Researcher: The target is a bacterial glycine cleavage T protein (aminomethyl transferase): MRFDHDFLGREALEVEKAAPRRVLRTLVWDAEDVADVYASLFRPGEAYEYMDMPRDQRGFMWADRVTRAGQTVGVATSRGYSYWFRQMLSLSTLDVAASELGTELTVHWGRPGGRQKEIRAVVAAAPYKQDRSRGDLRPR

The starting minibinder is: GYYFDEEKFYEALDIVEEYQENHPDDPRVKYYYQKFVQVLDSVIFPYMFGGPEPSEEEILEFMEQYLKLIEKLQQ

The predicted pose of the binder on its target:
């Protein structure tokens, strides 16, 4: 049994050579925007949703909306902090048009009804790779 | 290794979905969907850091099912 049955069964496919509509990418979350989420815990007023380290523990909220210029282009899942890369990362499924490596997108962090943080994120390959030509990059 | 029994996963999911049709207000349904989400995440998350399996195509299919389950949890 395959997940794609619902997709393929809905429409007469445009049988003319349509490219896949979604691609898999890593999102590298902006470090300053992530830091701001934690900093909000120390400010007056409503804090942003707590961002669990190293991974998200919100069972039913393991998908965050991803936008480009206000338009939804995909979702982010499997958020986690990498001690090896010292980065907050997630997997994402993105529209092909928004998936070029290096593209800047926005992840919308926060539960519905609460305060949301727009977190800048950069599209990277999945699986995630970083240049290791410099020094020792292993976690301590 | 990678040990995910896809056939058994979908057999179990089908059982819960059928149960939901007959018991739409039973709170245990959301508990089971939450467990299925956790199982899929355990397969999907390691892909970010590389591994021999699953393939990219399989991960995309698992992510689609994952998102369907997230939608059910929010109803």
């Amino acid at each position: 049994m395959r997940f794609d049955h619902d997709f393929l069964g809905r429409e007469a496919l445009e049988v003319e050579k349509a490219a896949p509509r979604r691609v898999l990418r890593t999102l590298v979350w902006d470090a300053e925007d992530v830091a701001d989420v934690y900093a909000s815990l120390f400010r007056p007023g409503e804090a942003y949703e707590y961002m669990d380290m190293p991974r998200d523990q919100r069972g039913f909220m393991w998908a965050d909306r991803v936008t480009r210029a206000g338009q939804t282009v995909g979702v982010a899942t499997s958020r986690g902090y990498s001690y090896w890369f010292r980065q907050m990362l997630s997997l994402s499924t993105l529209d092909v048009a928004a998936s070029e490596l290096g593209t800047e997108l926005t992840v919308h962090w926060g539960r519905p009804g609460g305060r949301q943080k727009e977190i800048r994120a950069v599209v990277a390959a999945a699986p995630y790779k970083q240049d290791r030509s410099r020094g020792d990059l292993r976690p301590r | 290794g990678y040990y995910f029994d896809e056939e058994k996963f979908y057999e179990a999911l089908d059982i819960v979905e059928e149960y939901q049709e007959n018991h739409p207000d039973d709170p245990r349904v959301k508990y089971y969907y939450q467990k299925f989400v956790q199982v899929l995440d355990s397969v999907i998350f390691p892909y970010m850091f590389g591994g021999p399996e699953p393939s990219e195509e399989e991960i995309l299919e698992f992510m689609e099912q994952y998102l369907k389950l997230i939608e059910k949890l929010q109803q």

Where do they meet?

Modeller: All structures and outcomes here are computed, not measured. The binder's second and third helices cover target strands bearing L24, T26, T77 and L91. Binder Y47, M48, F49 and M63 provide much of the packing, while binder D41 forms a salt bridge with target R55.

Researcher: Would F62→N/K68→E strengthen the binder's grip?

Modeller: No, the predicted grip is far weaker, with no reliable pose. Neither binder residue touches the target steadily beforehand, so contacts don't explain it. F62 may support the binder's own fold.

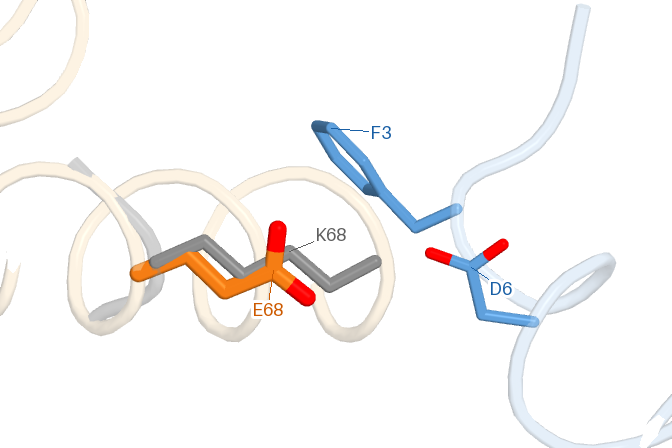
K68→E overlaid on the earlier pose near target F3 and D6, with old side chains gray, new ones orange and target residues blue. Only one of the repeated predictions is pictured each time, with dashes for its possible hydrogen bonds; the text follows the consensus of the predictions, so the two can differ.

Researcher: Is M48→L/L67→V likely to hurt the interaction?

Modeller: No, it should help, and this mutant becomes the incumbent. Binder L48 gives up target S90 but keeps T26, L89, L91 and a backbone hydrogen bond with Y128. Binder V67 still meets target V75, and a shifted pose brings binder L60 against target V23. The shorter hydrophobic side chains may seat better, though neither edit is isolated.

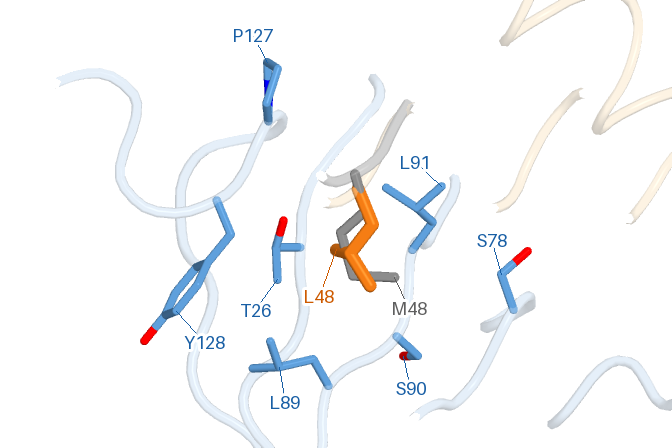
M48→L among target T26, L89, L91 and Y128.

Researcher: Does L60→K/M63→F sacrifice binding strength?

Modeller: Yes, predicted strength falls sharply. Binder F63 keeps methionine's partners, but K60 leaves target V23 and L24, and the pose shifts. A charge probably suits that nonpolar patch poorly, though the ring may share the blame.

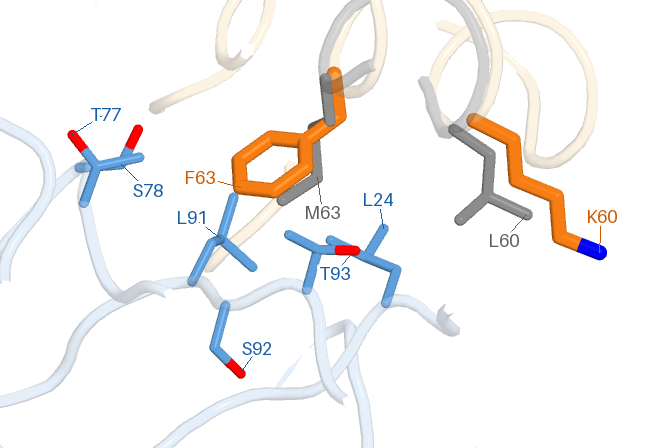
L60→K/M63→F superposed near target L24, T77 and L91.

Researcher: Describe how Q34→L/L48→H binds compared with the incumbent.

Modeller: Much more weakly, by prediction. Binder L34 gains target G59, and H48 hydrogen-bonds to the backbone of target S78 but loses T26. Binder Y66 also loses its bond to target W62. Burying a polar ring beside target leucines may cost more than the new bond repays.

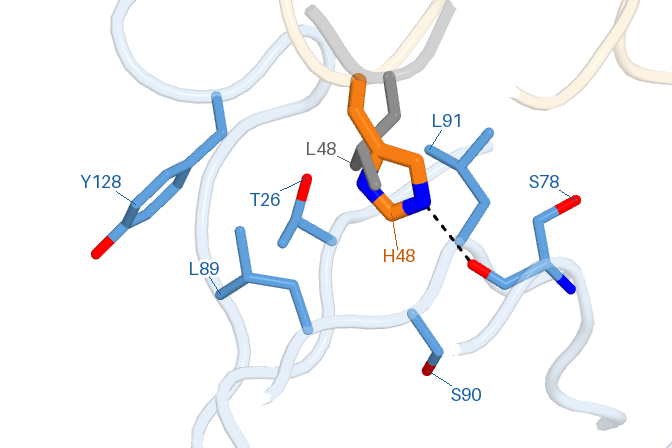
L48→H among target T26, S78, L89 and L91.

Researcher: Does E56→D/Q74→M bring stronger binding?

Modeller: No, modelled binding weakens greatly, in a different pose. Binder residue 56 trades packing on target L24 for a salt bridge with K129, and residue 74 moves from target W62 to A63 and V75. New contacts need not mean a better fit.

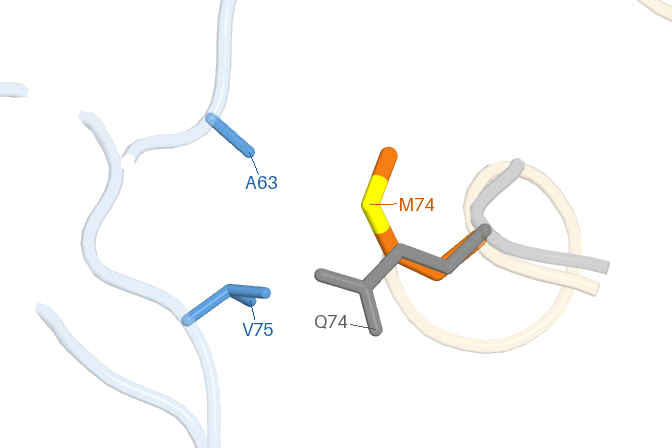
Q74→M superposed beside target A63 and V75.

Researcher: Does Q38→L/F45→Q cost us anything?

Modeller: Yes, some predicted binding is lost. Binder L38 gains target M61, while Q45 stays against target R55 and S78 and adds a hydrogen bond to R55. Phenylalanine's flat face may cover the arginine better.

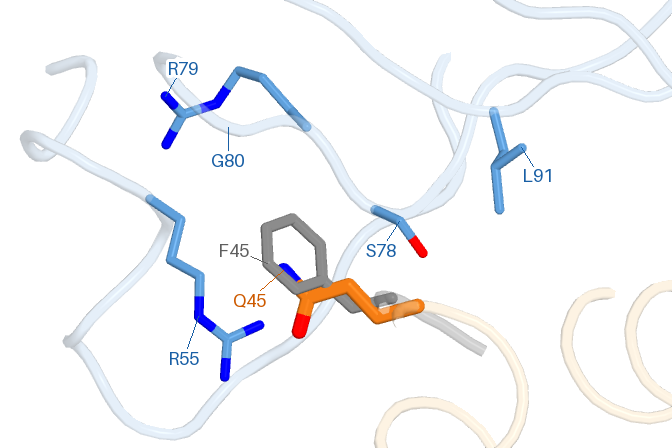
F45→Q beside target R55 and S78.

Researcher: Would L60→V/Y66→M tighten the grip?

Modeller: No, it is predicted to loosen drastically, with no dependable pose. In the incumbent, binder L60 reaches target V23 and L24, and Y66 bonds to the backbone of target W62. Valine has less reach, and methionine lacks the hydroxyl, so either could matter.

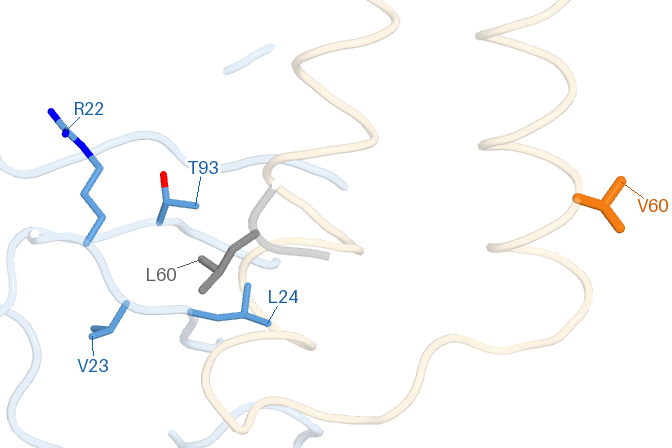
L60→V overlaid on the earlier pose near target V23 and L24.

Researcher: Is L48→S/E56→Q likely to hurt?

Modeller: Yes, it likely does. The binder sits differently, and neither new residue holds a steady contact. Serine is probably too small and polar to replace leucine against target T26, L89 and L91.

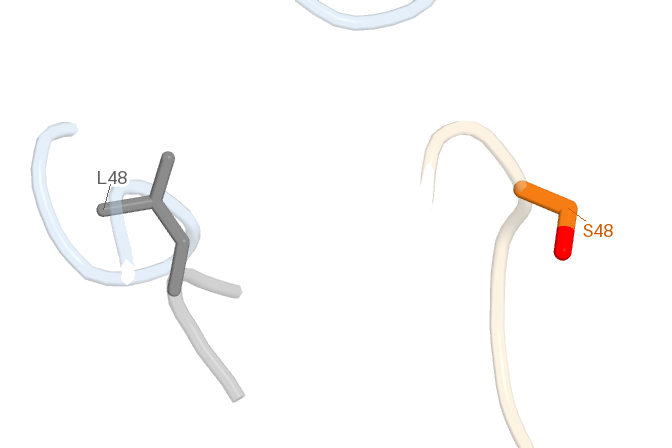
L48→S superposed, with no target residue near enough to draw.

Researcher: Does L48→F/E56→Q sacrifice strength?

Modeller: Yes, heavily in the prediction, and no trustworthy pose emerges. Phenylalanine may be too bulky for leucine's place beside target L89 and L91, but binder E56, which packs on target L24, changes too.

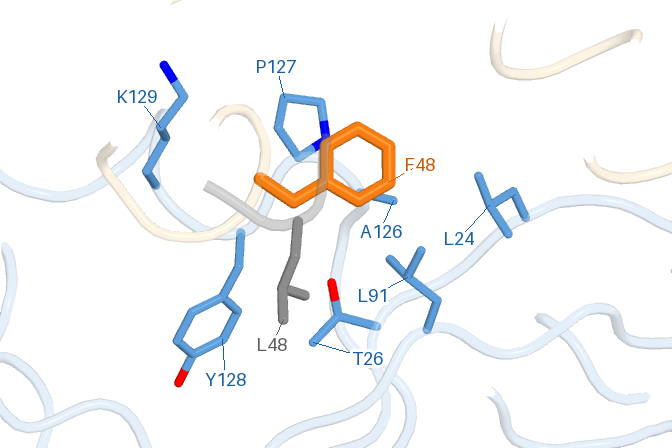
L48→F near target T26, L91 and Y128.

Researcher: How does Y47→Q/L48→F compare with the incumbent?

Modeller: It is predicted to bind more weakly, in another pose. Binder Q47 abandons target L24, L91, A126 and P127 and only grazes Y128. Binder F48 moves to target R55, G80, Y81 and S82. Both edits appear to disturb a hydrophobic anchor.

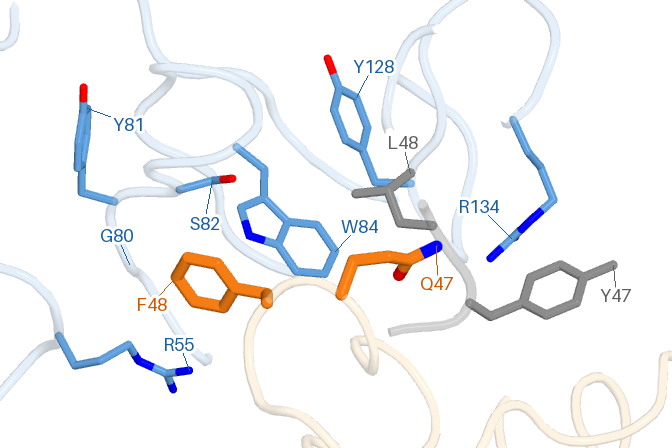
Y47→Q/L48→F superposed near target R55, Y81 and Y128.

Researcher: Does Y47→W/I59→F bring stronger binding?

Modeller: No, computed binding is far weaker, and the placement is uncertain. Binder Y47 and I59 both lean on target L24, so enlarging them together may crowd it.

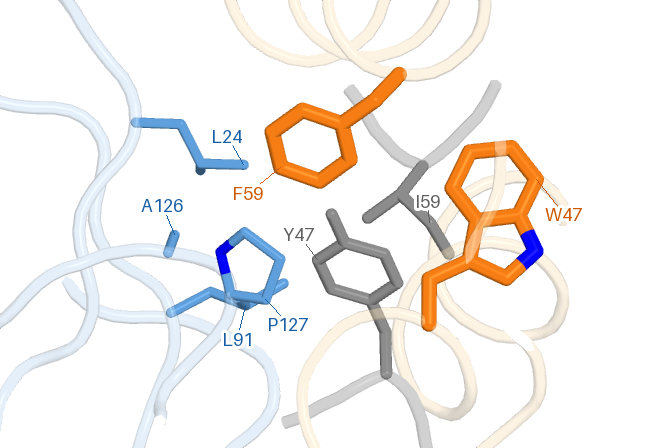
Y47→W/I59→F near target L24, L91 and P127.

Researcher: Does L60→M/E64→D cost any binding?

Modeller: No, it gains predicted binding and becomes the incumbent, retaining L48 and V67. Binder M60 keeps target V23 and L24 and adds R22 and T93. Binder residue 64 has no steady contact either way. Methionine's flexible, nonpolar reach is the likelier cause, but the edits come together.

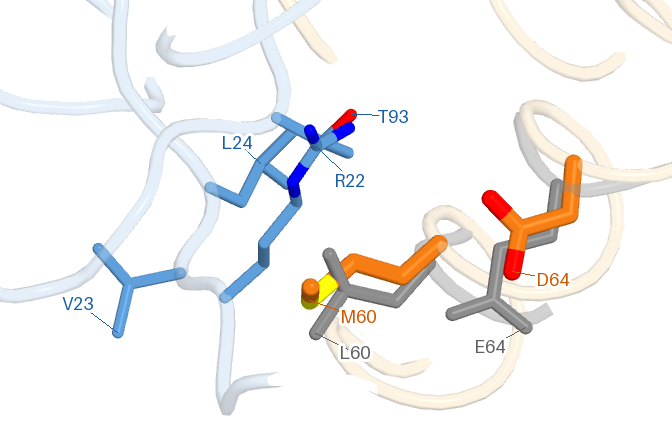
L60→M/E64→D near target R22, V23, L24 and T93.

Researcher: Would I44→L/M63→F strengthen the grip?

Modeller: No, the modelled grip weakens. Binder L44 settles on target L91, but F63 exchanges target L24 for V75 and A76. Binder L48, M60 and V67 each lose a partner, despite a new salt bridge from binder D64 to target R22. The rigid ring may displace its neighbours.

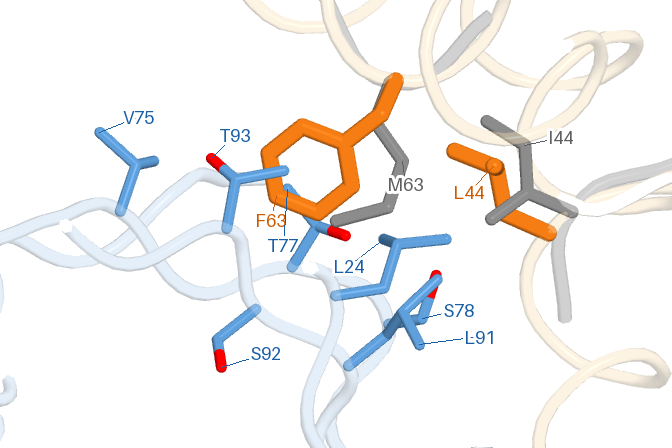
I44→L/M63→F near target L24, V75 and L91.

Researcher: Is G51→N/M63→F likely to hurt?

Modeller: Yes, it probably does. Binder loop residue 51 stays clear of the target. Again F63 leaves target L24, and binder M60 loses target V23. Every mutant with F63 so far fares worse, suggesting methionine fits better, though F63 never appears alone.

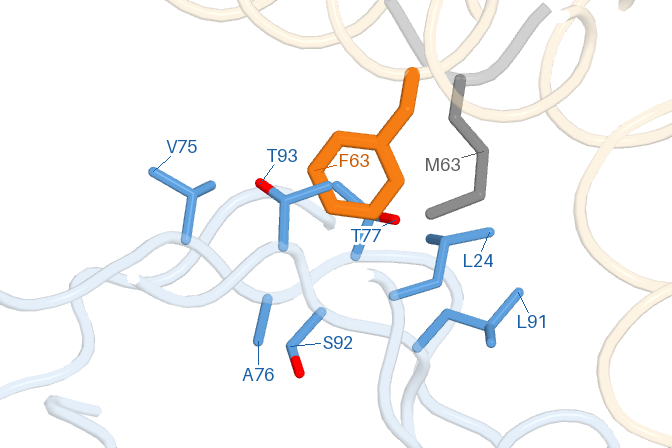
M63→F among target L24, V75, T77 and L91.

Researcher: Does Y47→M/I70→V sacrifice strength?

Modeller: Yes, a great deal of predicted strength. Binder V70 still touches target W62. Binder M47 keeps target L24 and L91 but misses A126 and P127, suggesting that tyrosine's ring bridges strand and loop.

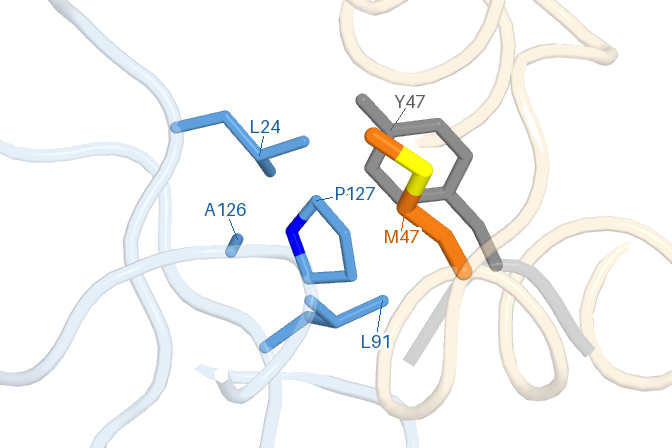
Y47→M near target L24, L91, A126 and P127.

Researcher: Describe how F45→Y/V67→I binds relative to the incumbent.

Modeller: More weakly, according to the model. Binder residue 45 keeps target R55, S78 and G80, and residue 67 keeps target V75. The contacts don't explain the drop, though both side chains grow.

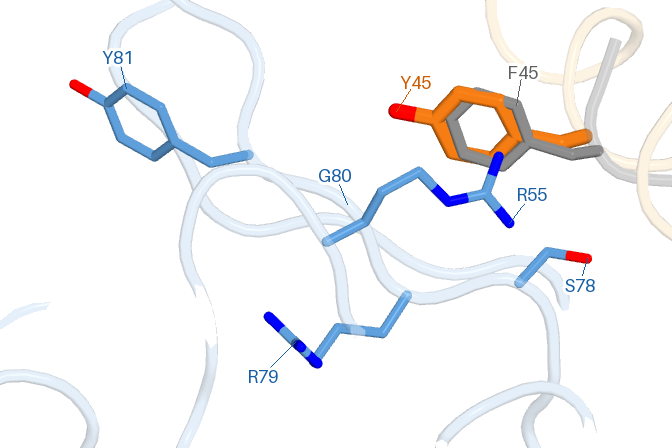
F45→Y beside target R55, S78 and G80.

Researcher: Does Y66→K/Q74→N bring stronger binding?

Modeller: No, predicted binding weakens. Binder K66 hydrogen-bonds to target T77 and S78 in place of the W62 backbone, and binder N74 loses W62 too. As the pose shifts, binder D41 loses its salt bridge with target R55. The new bonds seemingly don't compensate.

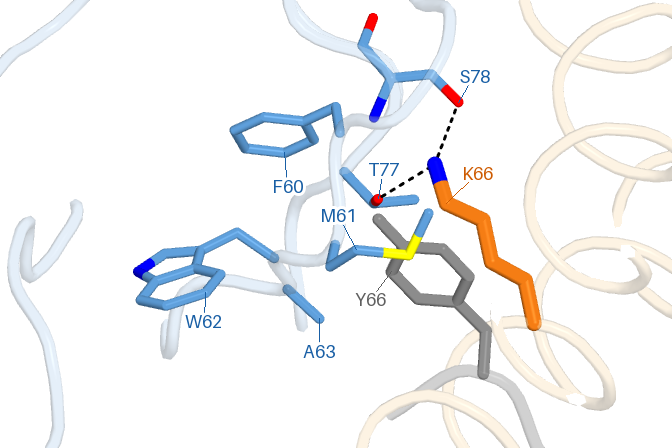
Y66→K near target W62, T77 and S78.

Researcher: Does F45→L/Q74→N cost us anything?

Modeller: Yes, binding is expected to drop. Binder L45 keeps target S78 but loses R55 and G80, while binder N74 only brushes target W62. The pose shifts, and binder M60 loses target R22. Both smaller side chains may fall short.

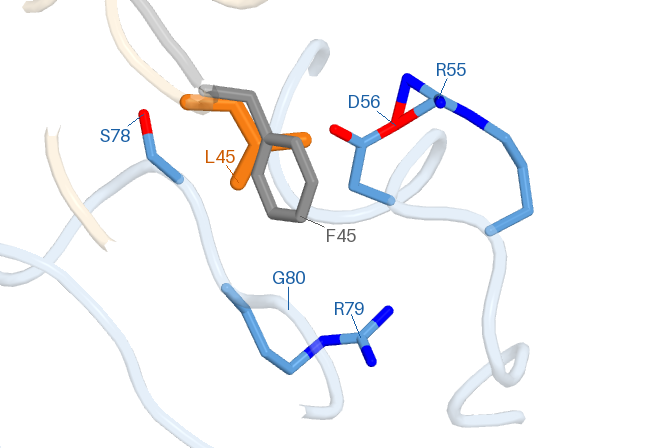
F45→L near target R55, S78 and G80.

Researcher: Which design is best overall?

Modeller: The one carrying M48→L/L60→M/E64→D/L67→V, predicted to bind far better than the start, with a confidently modelled interface: GYYFDEEKFYEALDIVEEYQENHPDDPRVKYYYQKFVQVLDSVIFPYLFGGPEPSEEEIMEFMDQYVKLIEKLQQ

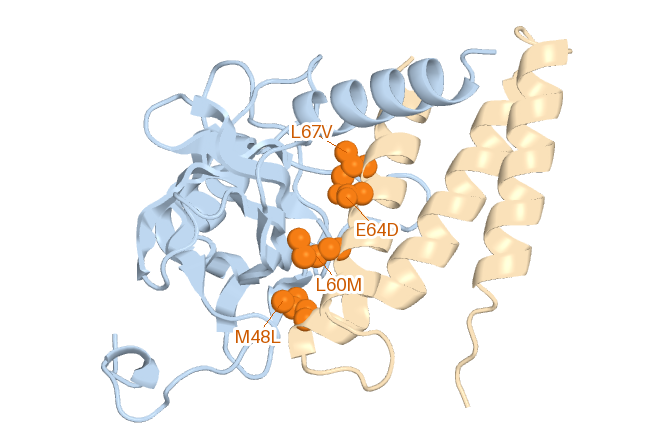
The final complex, with the target pale blue, the binder pale orange and side chains differing from the start as orange spheres.

Researcher: What does this target want from a binder?

Modeller: The predictions favor closely fitted hydrophobic side chains over its strands. That means binder leucine 48 against target T26, L89 and L91, flexible methionines 60 and 63 around target L24 and T93, and small valine 67 on target V75.

They favor aromatics around that centre: binder Y47 reaching target P127, F45 against target R55, F49 by target F85, and Y66 bonding to the backbone of target W62. The best design also retains binder D41's salt bridge with target R55, binder E56 and I59 on target L24, and binder I70 and Q74 on target W62.

With edits always paired, individual blame is inferred. Still, the predictions argue against polar or aromatic residues at binder position 48, a charged or shorter one at 60, a ring at 63, and trading established packing for extra hydrogen bonds or salt bridges.